How does a binder grip a surface that is partly oily and partly acidic? This site on a conjugal transfer protein from Nocardioides albidus sets the nonpolar side chains of a helix and nearby strands beside a loop rich in carboxylates. Our binder, a nanobody, has to cover the first kind of surface while leaving the second with either water or polar partners.

Target: MARHPATPTHLSDMQSRHMRITMKRRAWEAIRSEVAAAPDDLETGGILLGKDTNGGVTISVAGDPGPNAVHEPTRFLRDLNHAQRVAAAGWEHDQSVWVGEWHTHPRSNPVPSPIDIDSYLRHLADDELEFDCFISIIVSPSYEPAVAACWVVTRDAATLTPLTIESDTA

Starting nanobody: QVQLVESGGGLVQAGGSLRLSCAASRSISGFNRLGWYRQAPGKQRELVADISSRGRTNYADSVKGRFTIARDNAKNTAYLQMNSLKPEDTAVYYCNARLRMPEGYDLWGQGTQVTVSS

All structures and effects on binding described here come from a prediction model, not from experiments. Numbering is sequential along each chain, with no antibody scheme.

At the start, binder Val2, Phe31 and Leu99 gather around target Trp91. The binder's CDR2 loop faces target Glu130 and Asp132, while CDR3 lies against the helix and target Trp98. Each step makes one or more swaps in the running best nanobody.

What happens with Arg100→Phe, in CDR3?

Result: It ranks worse, so the starting design stays. Arg100 hydrogen-bonds to the backbone of target Trp98, Leu129 and Glu130 and lies against Trp98, Leu129 and Phe131. The variant cannot be placed reliably. A phenyl ring can pack but donates no hydrogen bonds, which may be the trouble.

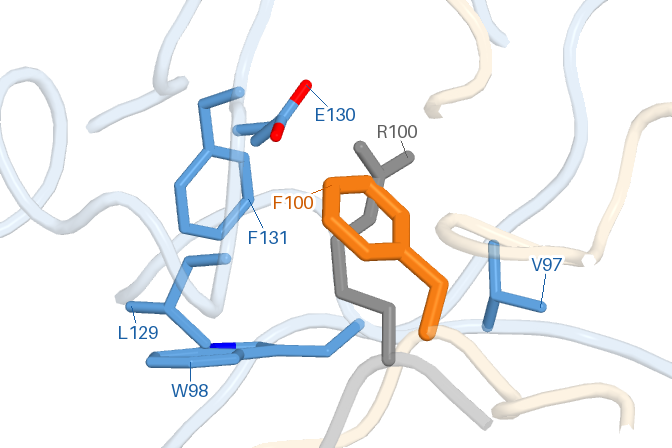
Arg100→Phe, with the old side chain gray, the new one orange, and target residues including Trp98, Leu129 and Phe131 blue. Here and below, any dashes link polar atoms that lie close in one sampled model; the discussion ignores those that don't recur across predictions.

What does Glu103→Asn do, further along CDR3?

Result: This swap is expected to help, and gives the new running best. Glu103 touches target Leu80; Asn103 keeps that contact, adds target Gln84 and hydrogen-bonds to it through its own backbone. Binder Met101 also reaches Gln84, though binder Ser52 loses its bond to target Glu130. A shorter, neutral side chain plausibly settles more easily against the helix.

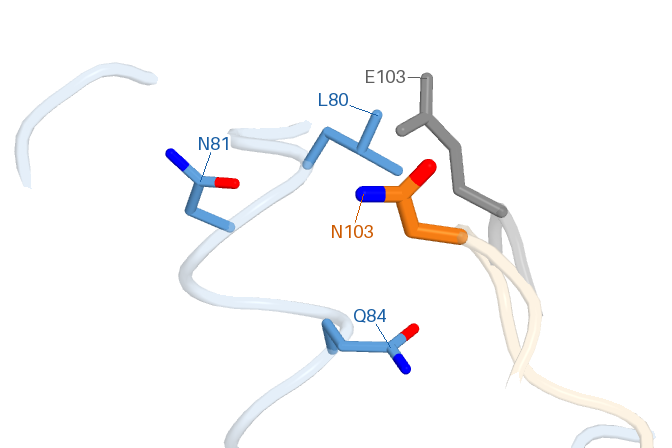
Glu103→Asn beside target Leu80, Asn81 and Gln84.

And next door, Gly104→Asp?

Result: The variant is inferior by the score and is dropped. Either residue bonds to target Gln84 through its backbone, and CDR2 even gains hydrogen bonds to target Glu130, so the contacts do not explain the loss.

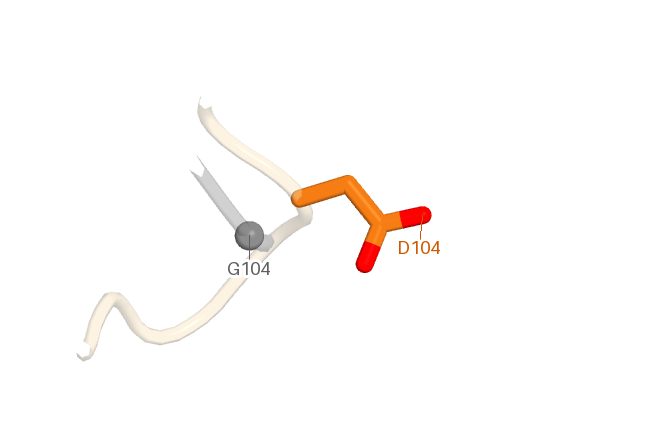
Gly104→Asp, with no target residue near enough to draw.

How does Asn103→Asp fare?

Result: It ranks far worse, and Asn103 stays. The amide-bearing residue sits against target Leu80 and Gln84, whereas the acid yields no dependable complex. Their shapes are nearly identical, so negative charge is the likely burden, perhaps one that the longer glutamate could hold further away.

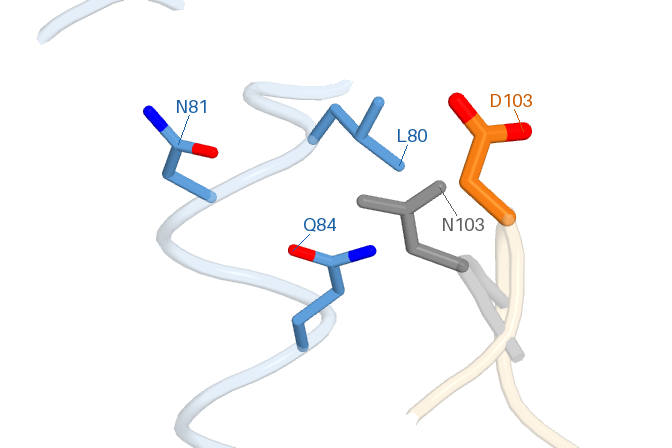
Asn103→Asp near target Leu80, Asn81 and Gln84.

What about Arg26→His in CDR1, together with Arg100→Leu and Pro102→Tyr?

Result: The trio is expected to hurt badly and is discarded. It replaces Arg26, which forms a salt bridge with target Glu92; Arg100, which bonds to the target backbone; and Pro102, which nestles against target Ile47, Ala83 and Trp98. The new arrangement is uncertain, and blame cannot be divided.

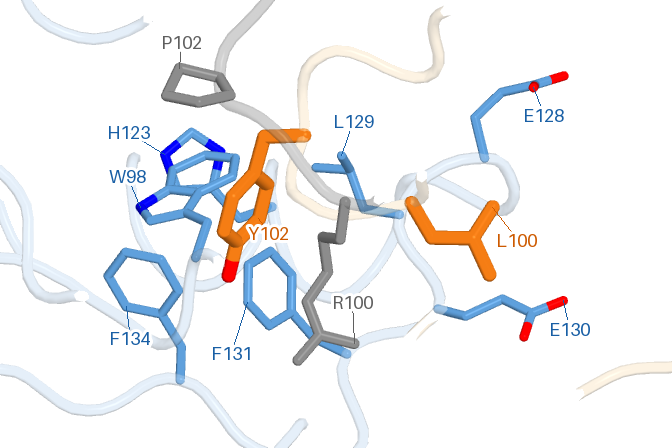
Pro102→Tyr and Arg100→Leu laid onto the earlier design's pose, near target Trp98, His123, Leu129 and Phe131.

Where does Gly104→Ser take us?

Result: It ranks worse, so glycine remains. Ser104 only grazes target Gln84, without glycine's backbone hydrogen bond. Since aspartate also loses here, the loop may need a backbone shape that glycine adopts most easily.

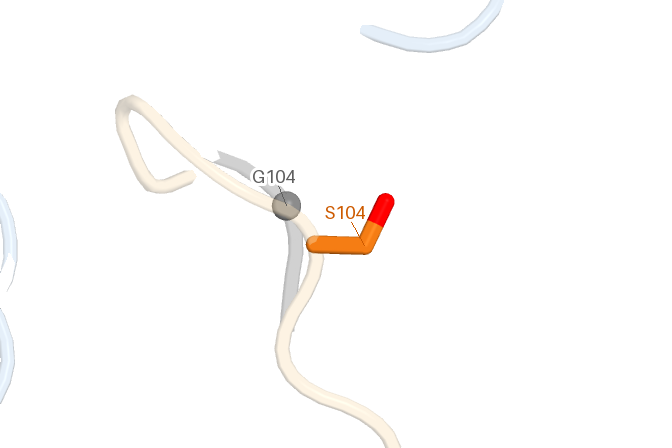
Gly104→Ser, with no target residue close enough to show.

What follows from Pro102→Asp?

Result: By the score it is inferior, and proline is retained. Asp102 forms a salt bridge with target Arg78, hydrogen-bonds to His123 and touches Leu80 and Trp98, but gives up proline's contacts with Ile47 and Ala83. Binder Met101 and Asn103 also lose helix contacts. The new polar partners apparently cannot repay the disturbed packing.

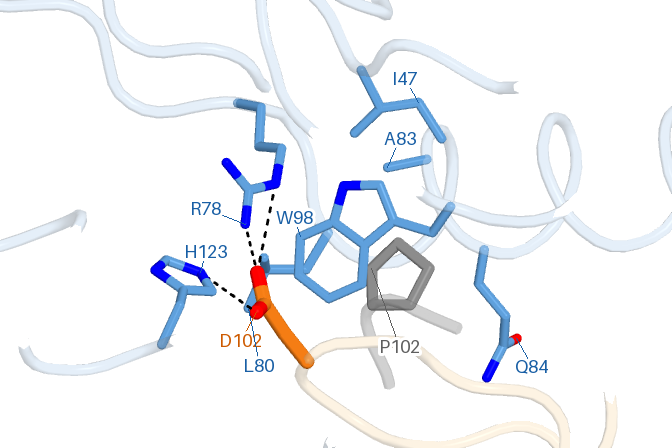
Pro102→Asp among target Ile47, Arg78, Ala83, Trp98 and His123.

What does Met101→Ala do to the design?

Result: It ranks better and becomes the running best. Methionine rests on target Gln84, Ala87 and Ala88, while alanine merely brushes Ala87, Trp98 and Leu129. Binder Ser52 and Ser53 gain hydrogen bonds to target Glu130, though binder Arg26 loses its salt bridge. Less bulk may let the whole nanobody seat itself better.

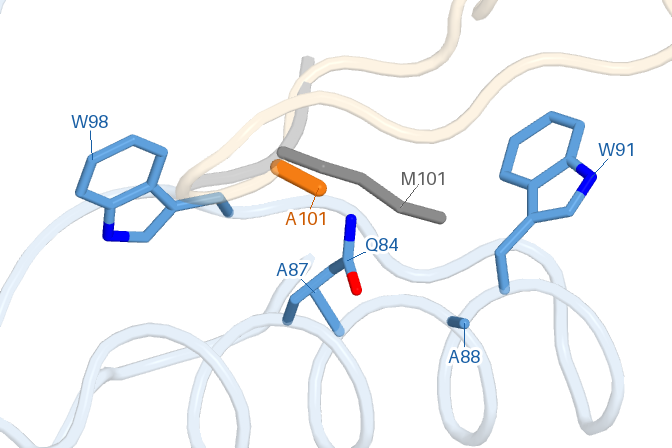
Met101→Ala facing target Gln84, Ala87, Ala88 and Trp98.

How about Pro102→Met?

Result: This variant is far inferior by the score and is set aside. Proline fits against target Ile47, Ala83 and Trp98; with methionine, no trustworthy placement emerges. Being nonpolar is evidently insufficient, suggesting that proline's compact ring or its restraint of the backbone matters.

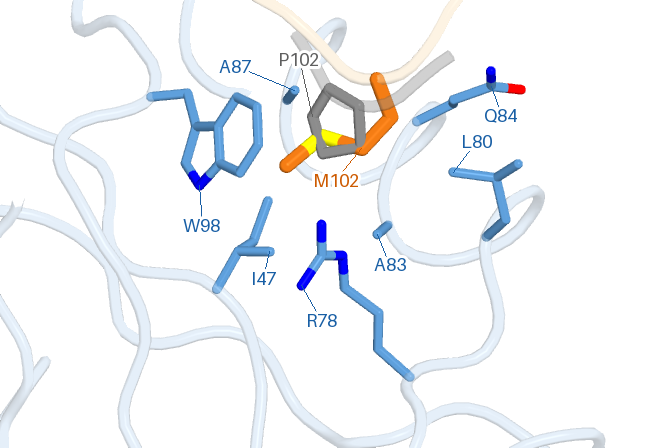
Pro102→Met near target Ile47, Leu80, Ala83 and Trp98.

What if we combine Asn103→Trp, Gly104→Tyr and Tyr105→Ile in CDR3?

Result: The combination ranks worse, and none of it is kept. Trp103 preserves the backbone bond to target Gln84 but loses asparagine's packing and its bond to target Asn81. Tyr104 lacks glycine's bond to Gln84, and Ile105 touches the helix without tyrosine's bond to target Glu92. Together these losses seem to outweigh gains elsewhere, including a salt bridge from binder Arg98 to target Glu128.

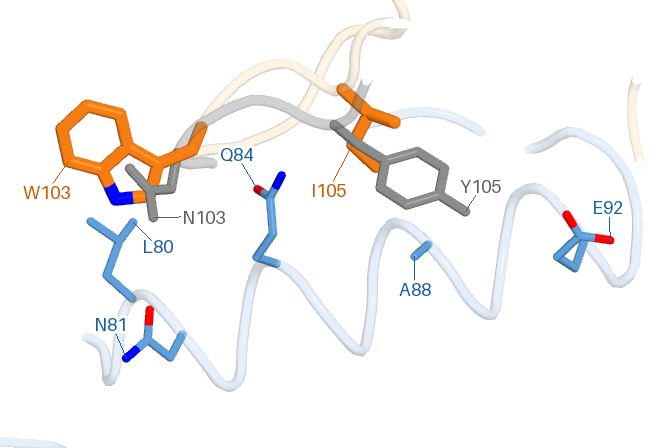
Asn103→Trp and Tyr105→Ile along target Leu80, Asn81, Gln84, Ala88 and Glu92.

Turning to CDR1 and CDR2, what comes of Arg33→Leu, Ser52→Ala and Ser53→Gly?

Result: The design is superior by the score, and all three swaps enter the running best. Leu33 leans on target Glu128 without arginine's salt bridge. Both serine side-chain bonds to target Glu130 vanish, though Gly53 keeps a backbone bond. Meanwhile binder Arg26 regains its bridge to target Glu92, and the backbones of binder Ser29 and Arg54 bond to target Trp91 and Glu130, respectively. This step alone cannot single out a swap.

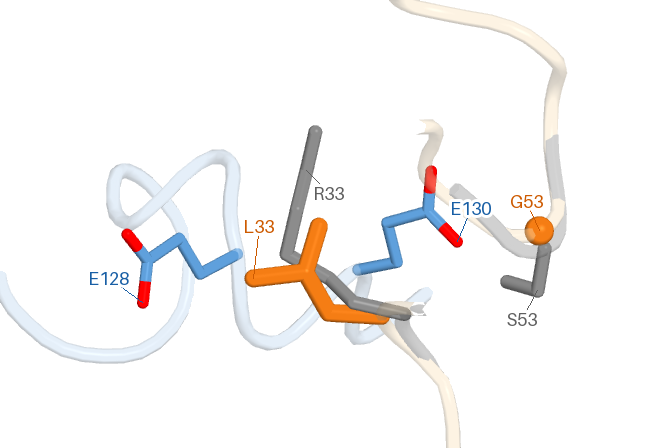
Arg33→Leu and Ser53→Gly beside target Glu128 and Glu130.

What happens with Leu33→Arg on its own?

Result: The reversal is expected to hurt, so leucine stays. Arginine restores the salt bridge with target Glu128, but binder Ser29 loses its bond to target Trp91. Charged groups must shed water to pair up, and this bridge may not cover that cost.

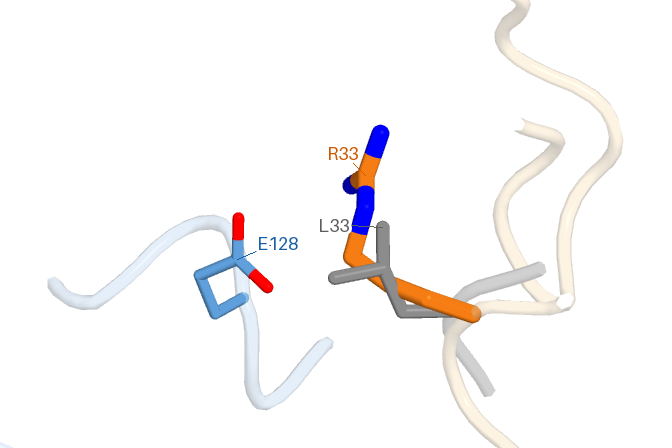
Leu33→Arg next to target Glu128.

How do Leu33→Asn, Arg100→Tyr and Pro102→Val fare together?

Result: They rank far worse and are dropped. The outgoing residues touch target Glu128 and the nonpolar patch around Trp98, and the variant's position on the target is unresolved. That agrees with the single swaps at binder positions 100 and 102, without isolating a cause.

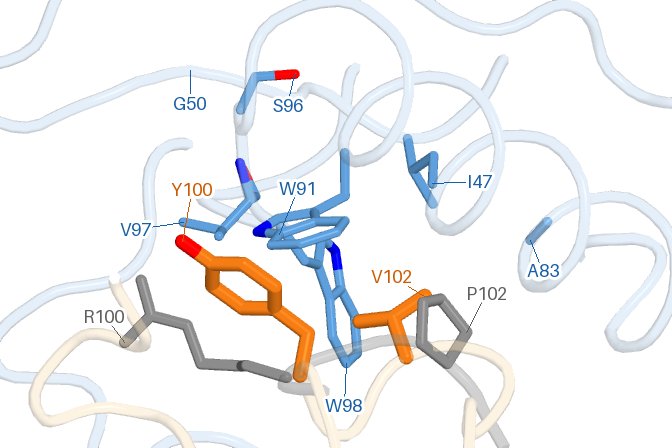
Arg100→Tyr and Pro102→Val near target Ile47, Ala83, Trp91 and Trp98.

And Arg26→Gly with Arg100→Lys and Tyr105→Gln?

Result: These are expected to hurt greatly, leaving the running best unchanged. Gly26 loses arginine's hold on target Trp91 and Glu92. Lys100 still lies against target Leu129 and Phe131, but bonds to the backbone of Leu129 instead of Trp98. Gln105 shifts from target Ala88 to Gln84, and binder Asn103 and Gly104 lose their backbone bonds to that glutamine. Any of the three swaps could contribute.

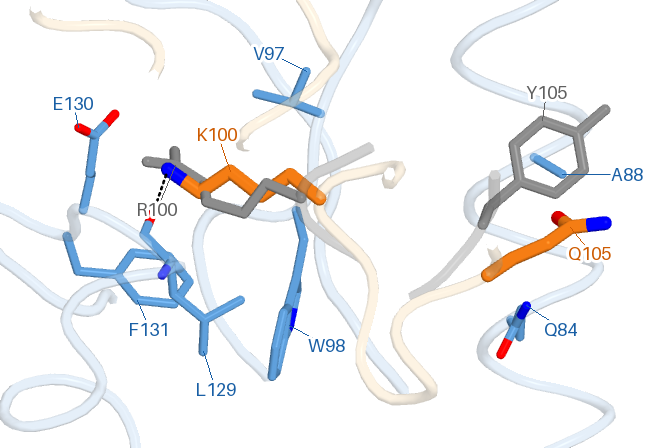
Arg100→Lys and Tyr105→Gln with target Gln84, Ala88, Trp98, Leu129 and Phe131.

What does Ala52→Ser change?

Result: It ranks worse, so alanine stays. Ala52 scarcely reaches target Glu130 and serine hydrogen-bonds to it, yet the bond from binder Ser29 to target Trp91 again disappears. A local gain may come at the expense of the overall fit.

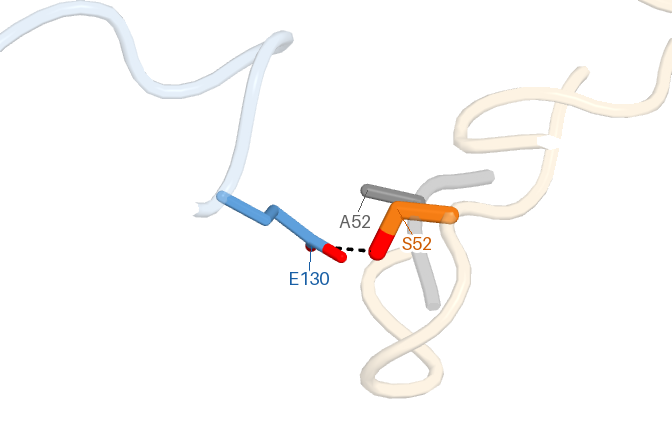
Ala52→Ser beside target Glu130.

The best design overall carries Arg33→Leu, Ser52→Ala, Ser53→Gly, Met101→Ala and Glu103→Asn. It ranks far better than the start, and its interface is predicted with moderate confidence.

Final nanobody: QVQLVESGGGLVQAGGSLRLSCAASRSISGFNLLGWYRQAPGKQRELVADIAGRGRTNYADSVKGRFTIARDNAKNTAYLQMNSLKPEDTAVYYCNARLRAPNGYDLWGQGTQVTVSS

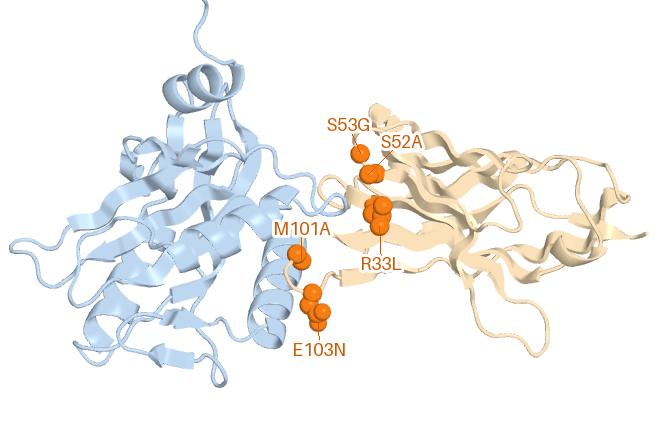
The final complex, target pale blue and binder pale orange, with side chains that differ from the start as orange spheres.

So what does this target want? In CDR3, the predictions favor Arg100, which bonds to the backbone of target Trp98 while lying against Leu129 and Phe131, and a compact Pro102 against target Ile47, Ala83 and Trp98. Around these they favor a small Ala101, a neutral Asn103 and Gly104, the latter two bonding through their backbones to target Gln84.

Binder Val2, Arg26, Phe31 and Leu99 surround target Trp91, while binder Arg26, Arg54 and Arg98 pair with target Glu92, Asp132 and Glu128, respectively, though none is tested alone. Yet not every carboxylate needs another polar partner: the predictions prefer leucine to arginine at binder position 33, and alanine to serine at 52. They argue against acids at binder positions 102 to 104, against replacing Arg100 or Pro102, and against adding a salt bridge or hydrogen bond without checking what the rest of the interface loses.